Biochemist: What is the target?

Structural biologist: It is an NAD(P)-binding domain-containing protein from Limosilactobacillus fermentum. The site is a mostly helical surface mixing nonpolar and charged side chains.

Biochemist: The target sequence is: MKGKMVIKMQVRIIGGEKLVAPVAQALTEQGAAVTTTADFSGTLAPETTLVWLPNPLDPVGDLVADLVALVDRSPAPKRIVMHGVPGTADDASPEQVGAWFQTAGTSLVMEHLYAVKMIDELEHPYVIVRTPPVTGRGGNVKGEGEPIQQATVGQEETVALITTAVTTEQYVNQSVGLG

The starting minibinder, 76 residues long, is: MLTDEELVELGYYLLLADDKDSPRVVALIEKFGLDPDAVSVDEAFERVMAALPDDFEQFRAHFERFRARREARRAR

In silico complex, binder last:
Amino acid sequence: MKGKMVIKMQVRIIGGEKLVAPVAQALTEQGAAVTTTADFSGTLAPETTLVWLPNPLDPVGDLVADLVALVDRSPAPKRIVMHGVPGTADDASPEQVGAWFQTAGTSLVMEHLYAVKMIDELEHPYVIVRTPPVTGRGGNVKGEGEPIQQATVGQEETVALITTAVTTEQYVNQSVGLG
Amino acid sequence: MLTDEELVELGYYLLLADDKDSPRVVALIEKFGLDPDAVSVDEAFERVMAALPDDFEQFRAHFERFRARREARRAR
Repeated sequence: MKGKMVIKMQVRIIGGEKLVAPVAQALTEQGAAVTTTADFSGTLAPETTLVWLPNPLDPVGDLVADLVALVDRSPAPKRIVMHGVPGTADDASPEQVGAWFQTAGTSLVMEHLYAVKMIDELEHPYVIVRTPPVTGRGGNVKGEGEPIQQATVGQEETVALITTAVTTEQYVNQSVGLG
Repeated sequence: MLTDEELVELGYYLLLADDKDSPRVVALIEKFGLDPDAVSVDEAFERVMAALPDDFEQFRAHFERFRARREARRAR
């Protein structure tokens, strides 16, 4: 070590989906200081990793404007991590995604693609973690352009991938999939 | 004539990908009644914006926010 003190990783989780609690627990167990809020209020402390865990069918195209505003009024985040859906990295067709989420697939995919591109335009390090519905078991890690092969994935596998996206450099500035 | 969903899809491709050459985008441009060889990305996008139904104002706002952000970044 170059004499640098070990500073506890600062993480802010925004979201109301079922993954918030288990992700917060996993990160806390790894020594992070975790704050959880339902909204984009306030500001980020310096060097905070921002984790956005929306429900997949939330209006993320509108909500990302709130994320952008939060980032713009704060010190630069260390990283932005978003839980997204398949179809935004050449990994599933809108029709497949619509079938998996039982909704209008083109609209869902385009809203999420917009949110991802707005995050990319912020020019801070980021990771997108794409999954189908987290209502099943398992899932294999997939790169960009690799087809998602399962209609559902497991919560444990999803939490582990999100945690890896937060705590390591493995997927920085990438969109990683599970399925 | 594009469905409302196809119109939104075309808008996203023109704006996010800045691309009018892919086969899907060419097909949407032609179905919209424009000549893909003659129309520019910006011109096609303005036609999409003008054609969006009133109840699609949310997507119009998305398009305007993204374009403004990218233009500000590119101007630096």

How are replacements in the binder judged?

Structural biologist: Each is compared with the running best. All structures and outcomes here are computed, and none reflects a measured affinity.

Biochemist: What does Arg65→Val, in the binder's helix 4, do?

Structural biologist: The modelled interface improves, making this the running best. Arginine only grazes target Asp62, Ala65 and Tyr114, while valine brushes target Tyr114 and Met118. Binder Leu16 also gains packing on Tyr114. A small nonpolar side chain may suit the edge of this hydrophobic patch.

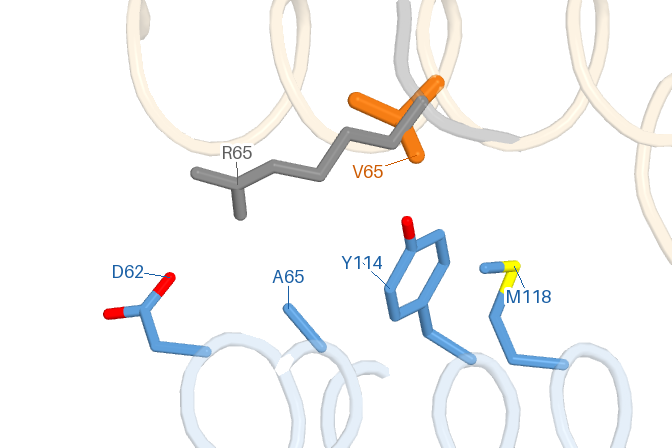
Arg65→Val with target Asp62, Ala65, Tyr114 and Met118, showing the old side chain in gray, the new in orange and target residues in blue. The close-ups each come from a single predicted structure, whose polar contacts are dashed; the text follows the consensus of the predictions, so the two can differ.

Biochemist: And Leu16→Ile, in helix 1?

Structural biologist: The calculation disfavors it, so leucine stays. Leucine rests against target Leu113, Tyr114 and Lys117, but isoleucine keeps only Lys117. The two are equal in size, so branching nearer the backbone probably spoils the fit.

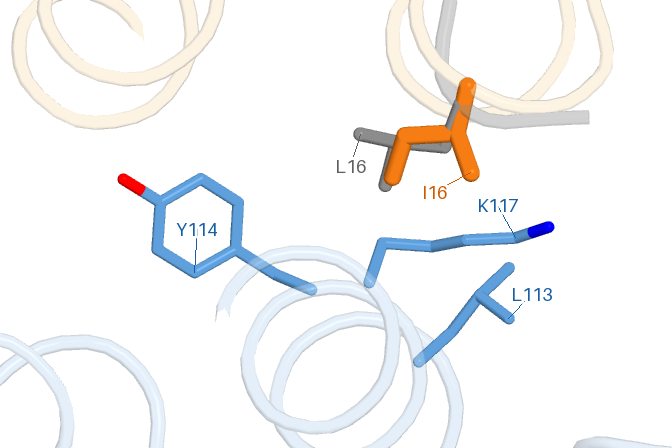
Leu16→Ile with target Leu113, Tyr114 and Lys117.

Biochemist: How does Arg69→Thr fare, in helix 4?

Structural biologist: The modelled interface deteriorates sharply. A salt bridge to target Asp72 gives way to packing on target Met118. Binder Arg73 picks up Asp72 but loses its bridge to target Glu121, suggesting that one arginine cannot do the work of two.

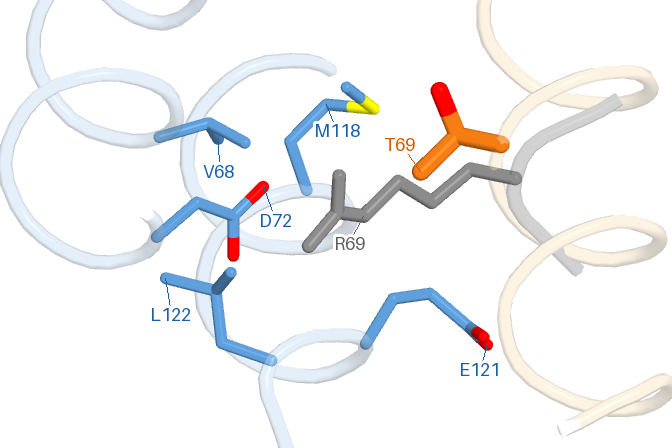
Arg69→Thr with target Val68, Asp72, Met118 and Glu121.

Biochemist: What about Arg73→Pro, a turn further along?

Structural biologist: It is disfavored. Arginine lies against target Glu121 and Glu123 and pairs with the charge of Glu121, whereas proline makes no lasting contact. Lacking a backbone amide hydrogen, proline may also fray the helix.

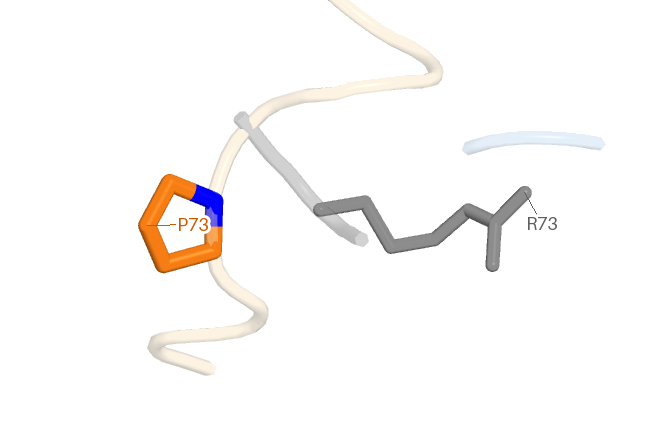
Arg73→Pro, with the old binder laid onto the new pose and no target residue close enough to draw.

Biochemist: Returning to position 65, what comes of Val65→Glu?

Structural biologist: The modelled interface deteriorates, and valine is kept. Glutamate trades light contact with target Tyr114 and Met118 for a hydrogen bond to Tyr114. Since valine outranks both arginine and glutamate, a charge of either sign may be costly beside this patch.

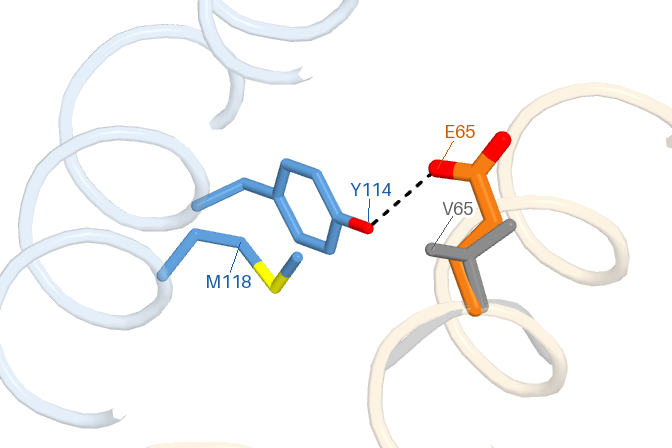
Val65→Glu with target Tyr114 and Met118.

Biochemist: And His62→Arg, earlier in that helix?

Structural biologist: The result is about level, so histidine stays. Both pack against target Gly61 and Tyr114. Arginine turns a hydrogen bond with target Asp62 into salt bridges with Asp62 and Glu111, but binder Gln58 loses its own bond to Glu111, perhaps offsetting the gain.

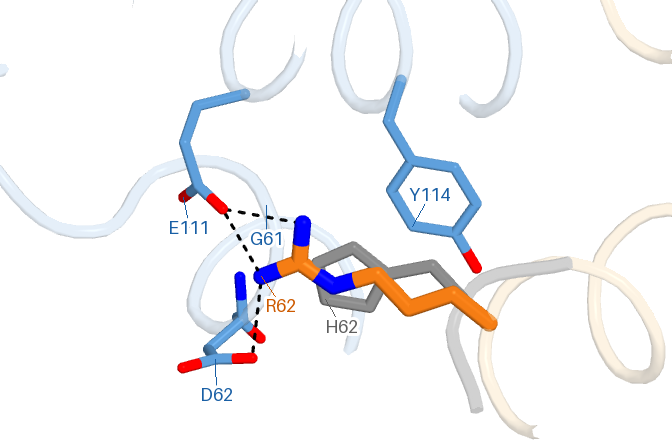
His62→Arg with target Gly61, Asp62, Glu111 and Tyr114.

Biochemist: The next step is Tyr13→Arg, in helix 1. What happens?

Structural biologist: It is favored by the calculation and joins Val65 in the running best. Either side chain leans on target Met110, and binder Gln58 loses its hydrogen bond to target Glu111, so the contacts do not explain the gain.

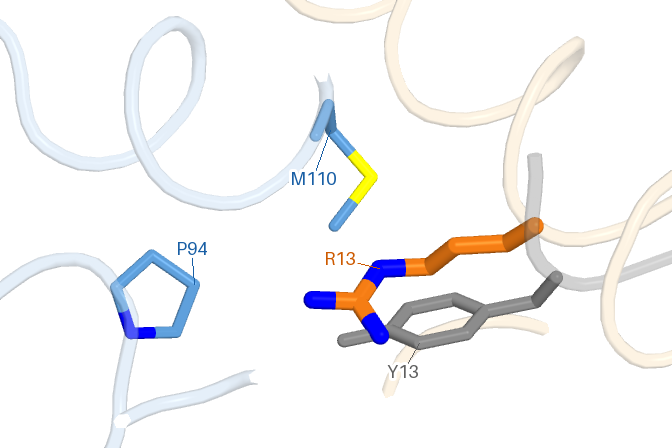
Tyr13→Arg with target Pro94 and Met110.

Biochemist: What about Tyr12→Phe, next door?

Structural biologist: It is strongly disfavored. The ring still meets target Met110 and Tyr114, but binder Glu9, Arg13 and Leu16 lose their packing on target Thr106, Met110 and Tyr114, respectively. The hydroxyl may help seat helix 1, although it has no evident bonding partner on the target.

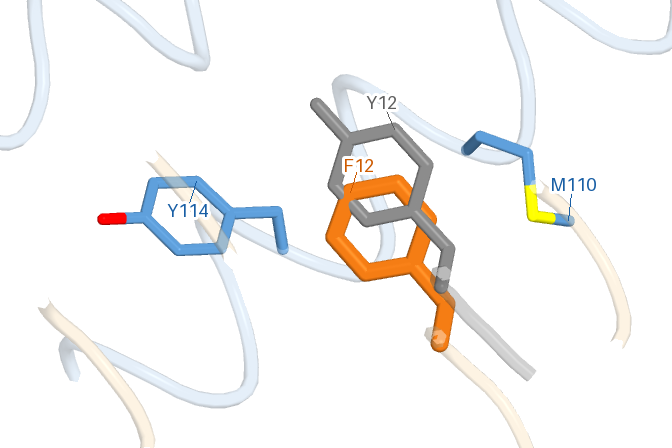
Tyr12→Phe with target Met110 and Tyr114.

Biochemist: How does Arg70→Glu, in helix 4, turn out?

Structural biologist: The modelled interface deteriorates greatly. Arginine lies against target Glu121, while glutamate only skims target Tyr114, with the binder in a different pose. Repulsion between the new carboxylate and Glu121 is a plausible cause.

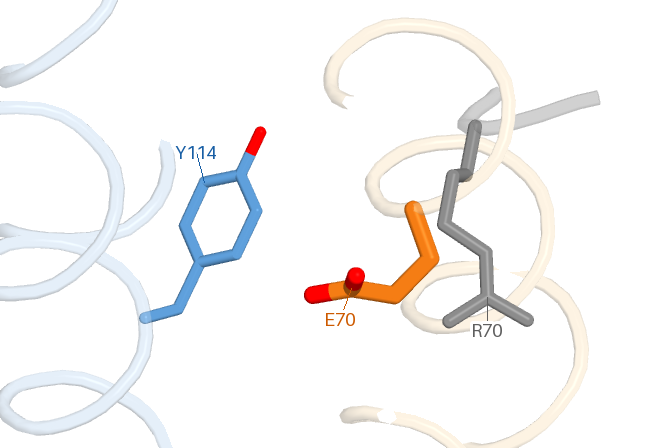
Arg70→Glu with target Tyr114, the old binder laid onto the new pose.

Biochemist: And Arg13→Phe, back in helix 1?

Structural biologist: The calculation disfavors it heavily, so arginine remains. Contact with target Met110 disappears, as does the salt bridge from binder Arg24 to target Glu95. Tyrosine and arginine both hold Met110 and both have polar tips, which this position may prefer.

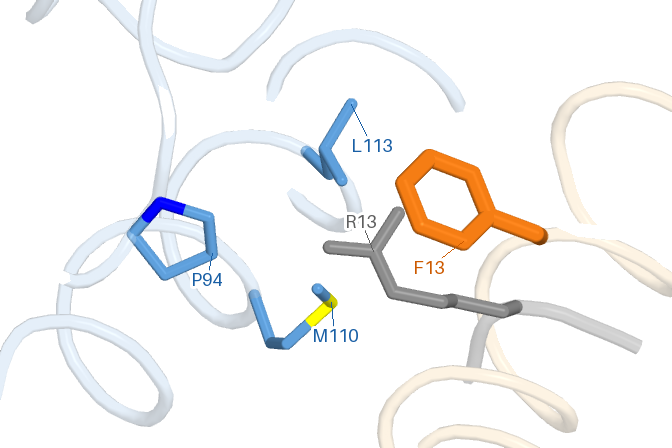
Arg13→Phe with target Pro94, Met110 and Leu113.

Biochemist: What does Phe59→Pro do, early in helix 4?

Structural biologist: The modelled interface improves, and Pro59 is carried forward with Val65 and Arg13. Neither residue contacts the target consistently, though binder Arg70 goes from packing on target Glu121 to forming a salt bridge with it. Proline is often tolerated near a helix's start, and any benefit is presumably indirect.

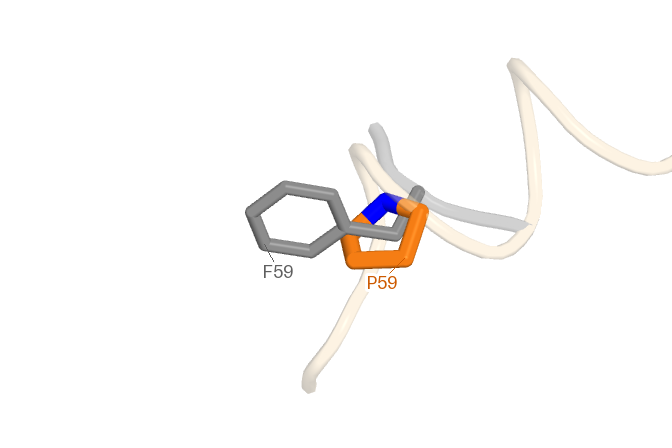
Phe59→Pro, with no target residue close enough to draw.

Biochemist: And Gln58→Lys, beside it?

Structural biologist: The calculation is essentially indifferent, and glutamine stays. Its hydrogen bond to target Asp62 becomes salt bridges to target Asp62 and Glu111. However, binder Arg70 loses its bridge to target Glu121 and binder Arg69 leaves target Val68, so gains and losses may cancel.

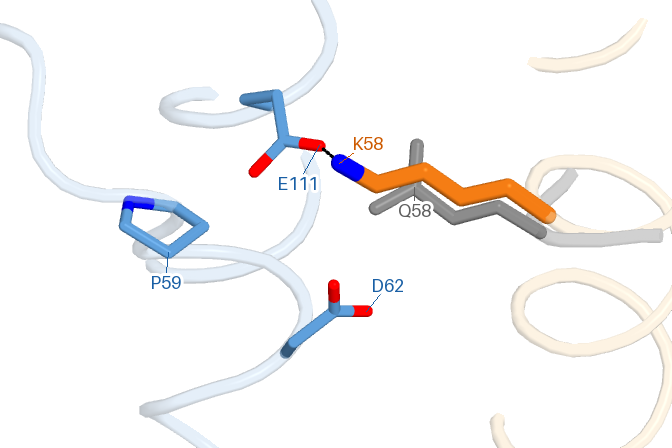
Gln58→Lys with target Pro59, Asp62 and Glu111.

Biochemist: What follows from His62→Tyr?

Structural biologist: The modelled interface deteriorates severely. Histidine hydrogen-bonds to target Asp62 and the backbone of Gly61, and packs on target Tyr114. Tyrosine merely grazes target Ser107 as the binder shifts. Because flexible arginine is tolerated here, the bulky, rigid ring is a likely obstacle.

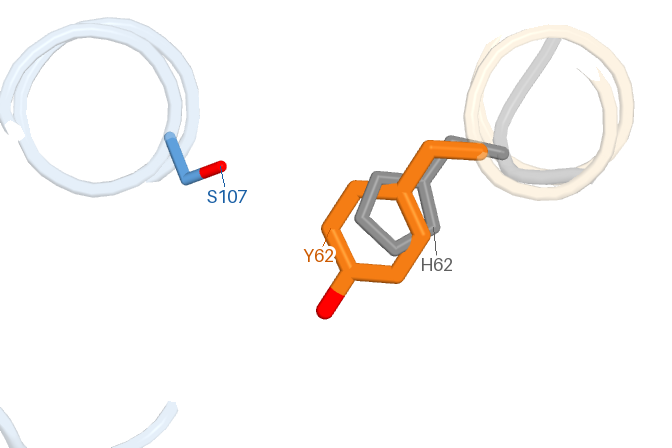
His62→Tyr with target Ser107, the old binder laid onto the new pose.

Biochemist: How about Ala72→Arg, late in helix 4?

Structural biologist: That replacement is disfavored. Neither side chain has a stable partner on the target, yet the pose shifts, and binder Tyr12 exchanges target Tyr114 for Thr106. The local contacts do not reveal why.

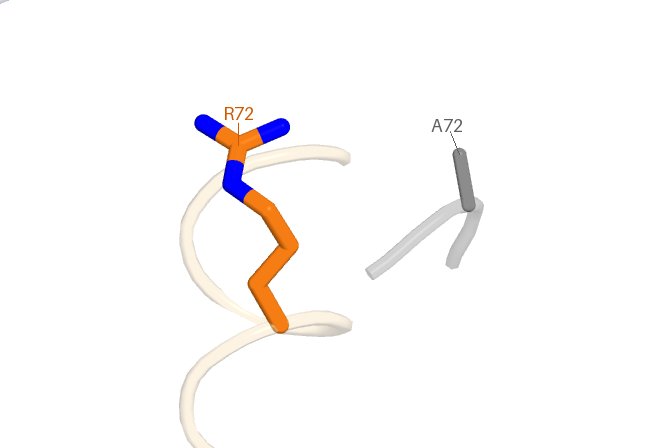
Ala72→Arg, with the old binder laid onto the new pose and no target residue near enough to show.

Biochemist: What does His62→Arg do now that Arg13 and Pro59 are present?

Structural biologist: Again the modelled interface holds about even, and histidine is retained. Arginine bridges to target Asp62 and Glu111 as before, while binder Gln58 loses its bond to Asp62 and binder Arg70 its bridge to target Glu121. Binder positions 58 and 62 may compete for the same acidic partners.

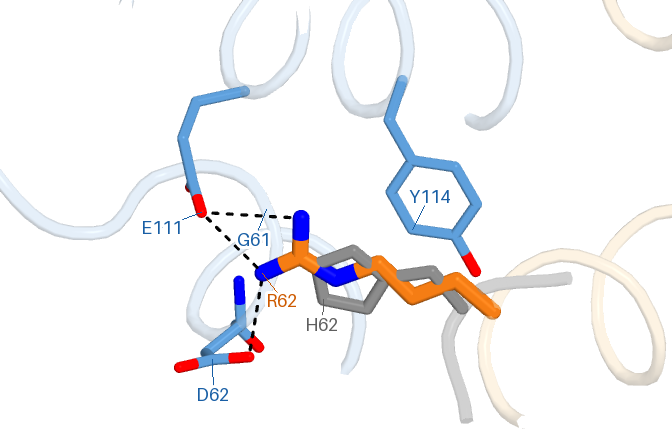
His62→Arg with target Gly61, Asp62, Glu111 and Tyr114.

Biochemist: And Leu16→Gln, in helix 1?

Structural biologist: The modelled interface deteriorates. Of leucine's target partners, Leu113, Tyr114 and Lys117, glutamine keeps only Leu113, although binder Leu15 now reaches Tyr114. Together with the isoleucine result, this suggests that both nonpolar character and shape matter.

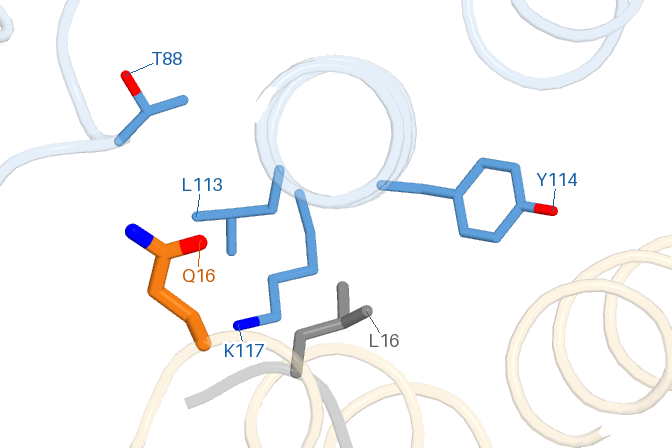
Leu16→Gln with target Thr88, Leu113, Tyr114 and Lys117.

Biochemist: How does Tyr12→Phe fare on the present running best?

Structural biologist: It is disfavored again, though less severely. The binder adopts another pose, in which the ring keeps target Met110 but sits on Thr106 instead of Tyr114. This also fits a role for the hydroxyl in positioning the helix.

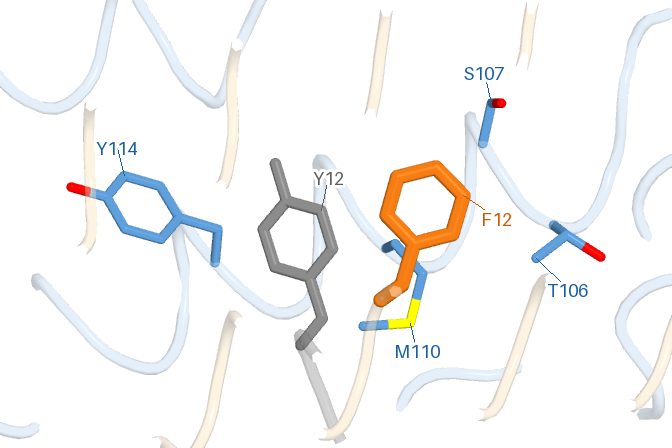
Tyr12→Phe with target Thr106, Ser107, Met110 and Tyr114.

Biochemist: What about Asp19→Leu, in the loop after helix 1?

Structural biologist: The calculation disfavors this step. Neither residue engages the target steadily, but the binder shifts and its Tyr12 loses target Tyr114. Aspartate often stabilizes turns, so the loop may be disturbed, although the contacts cannot establish that.

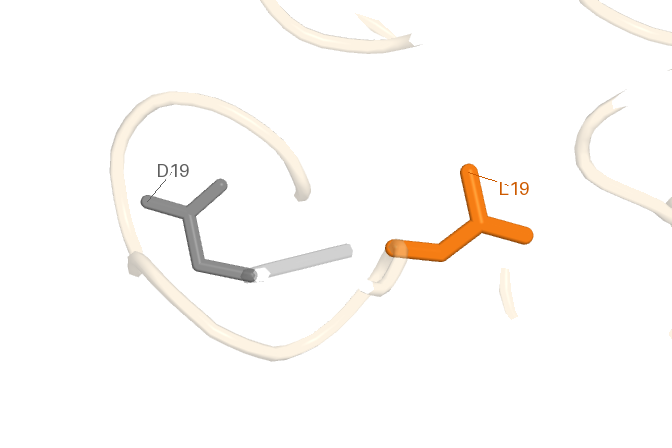
Asp19→Leu, with the old binder laid onto the new pose and no target residue near enough to show.

Biochemist: Which design ranks highest overall?

Structural biologist: The one carrying Tyr13→Arg/Phe59→Pro/Arg65→Val. Its interface is confidently predicted and is strongly favored over the starting one. Its sequence is: MLTDEELVELGYRLLLADDKDSPRVVALIEKFGLDPDAVSVDEAFERVMAALPDDFEQPRAHFEVFRARREARRAR

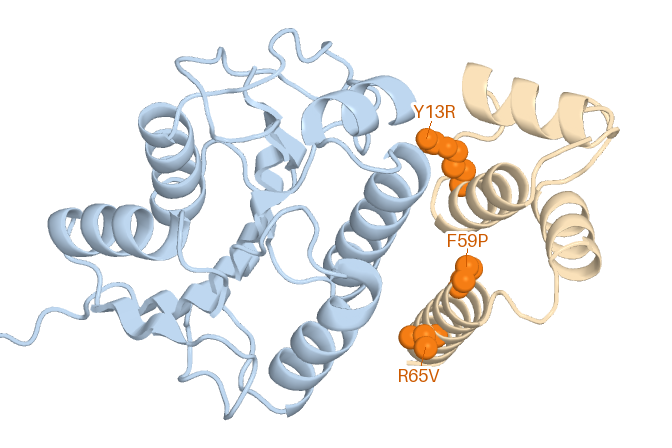
The final complex, with the target pale blue, the binder pale orange and side chains that differ from the start as orange spheres.

Biochemist: So what does this target want from a binder?

Structural biologist: The predictions favor a hydrophobic center with polar flanks. In the center, binder Tyr12, Leu16 and Phe66 cover target Met110, Leu113, Tyr114, Lys117 and Met118. Tyrosine is preferred at binder position 12, leucine at 16, arginine at 13 and small, uncharged valine at 65, while Phe66 is never varied.

On one flank, binder Arg69, Arg70 and Arg73 pair with target Asp72, Glu121 and Glu123. On another, binder Gln58 and His62 hydrogen-bond to target Asp62, with lysine at 58 or arginine at 62 doing about as well, and Pro59 apparently helping indirectly.

The predictions argue against removing or reversing the positive charges at binder positions 69, 70 and 73, and against phenylalanine at 12 or 13 and tyrosine at 62. They also favor keeping Asp19 and Ala72, whose replacements shift the modelled pose even without steady contact with the target.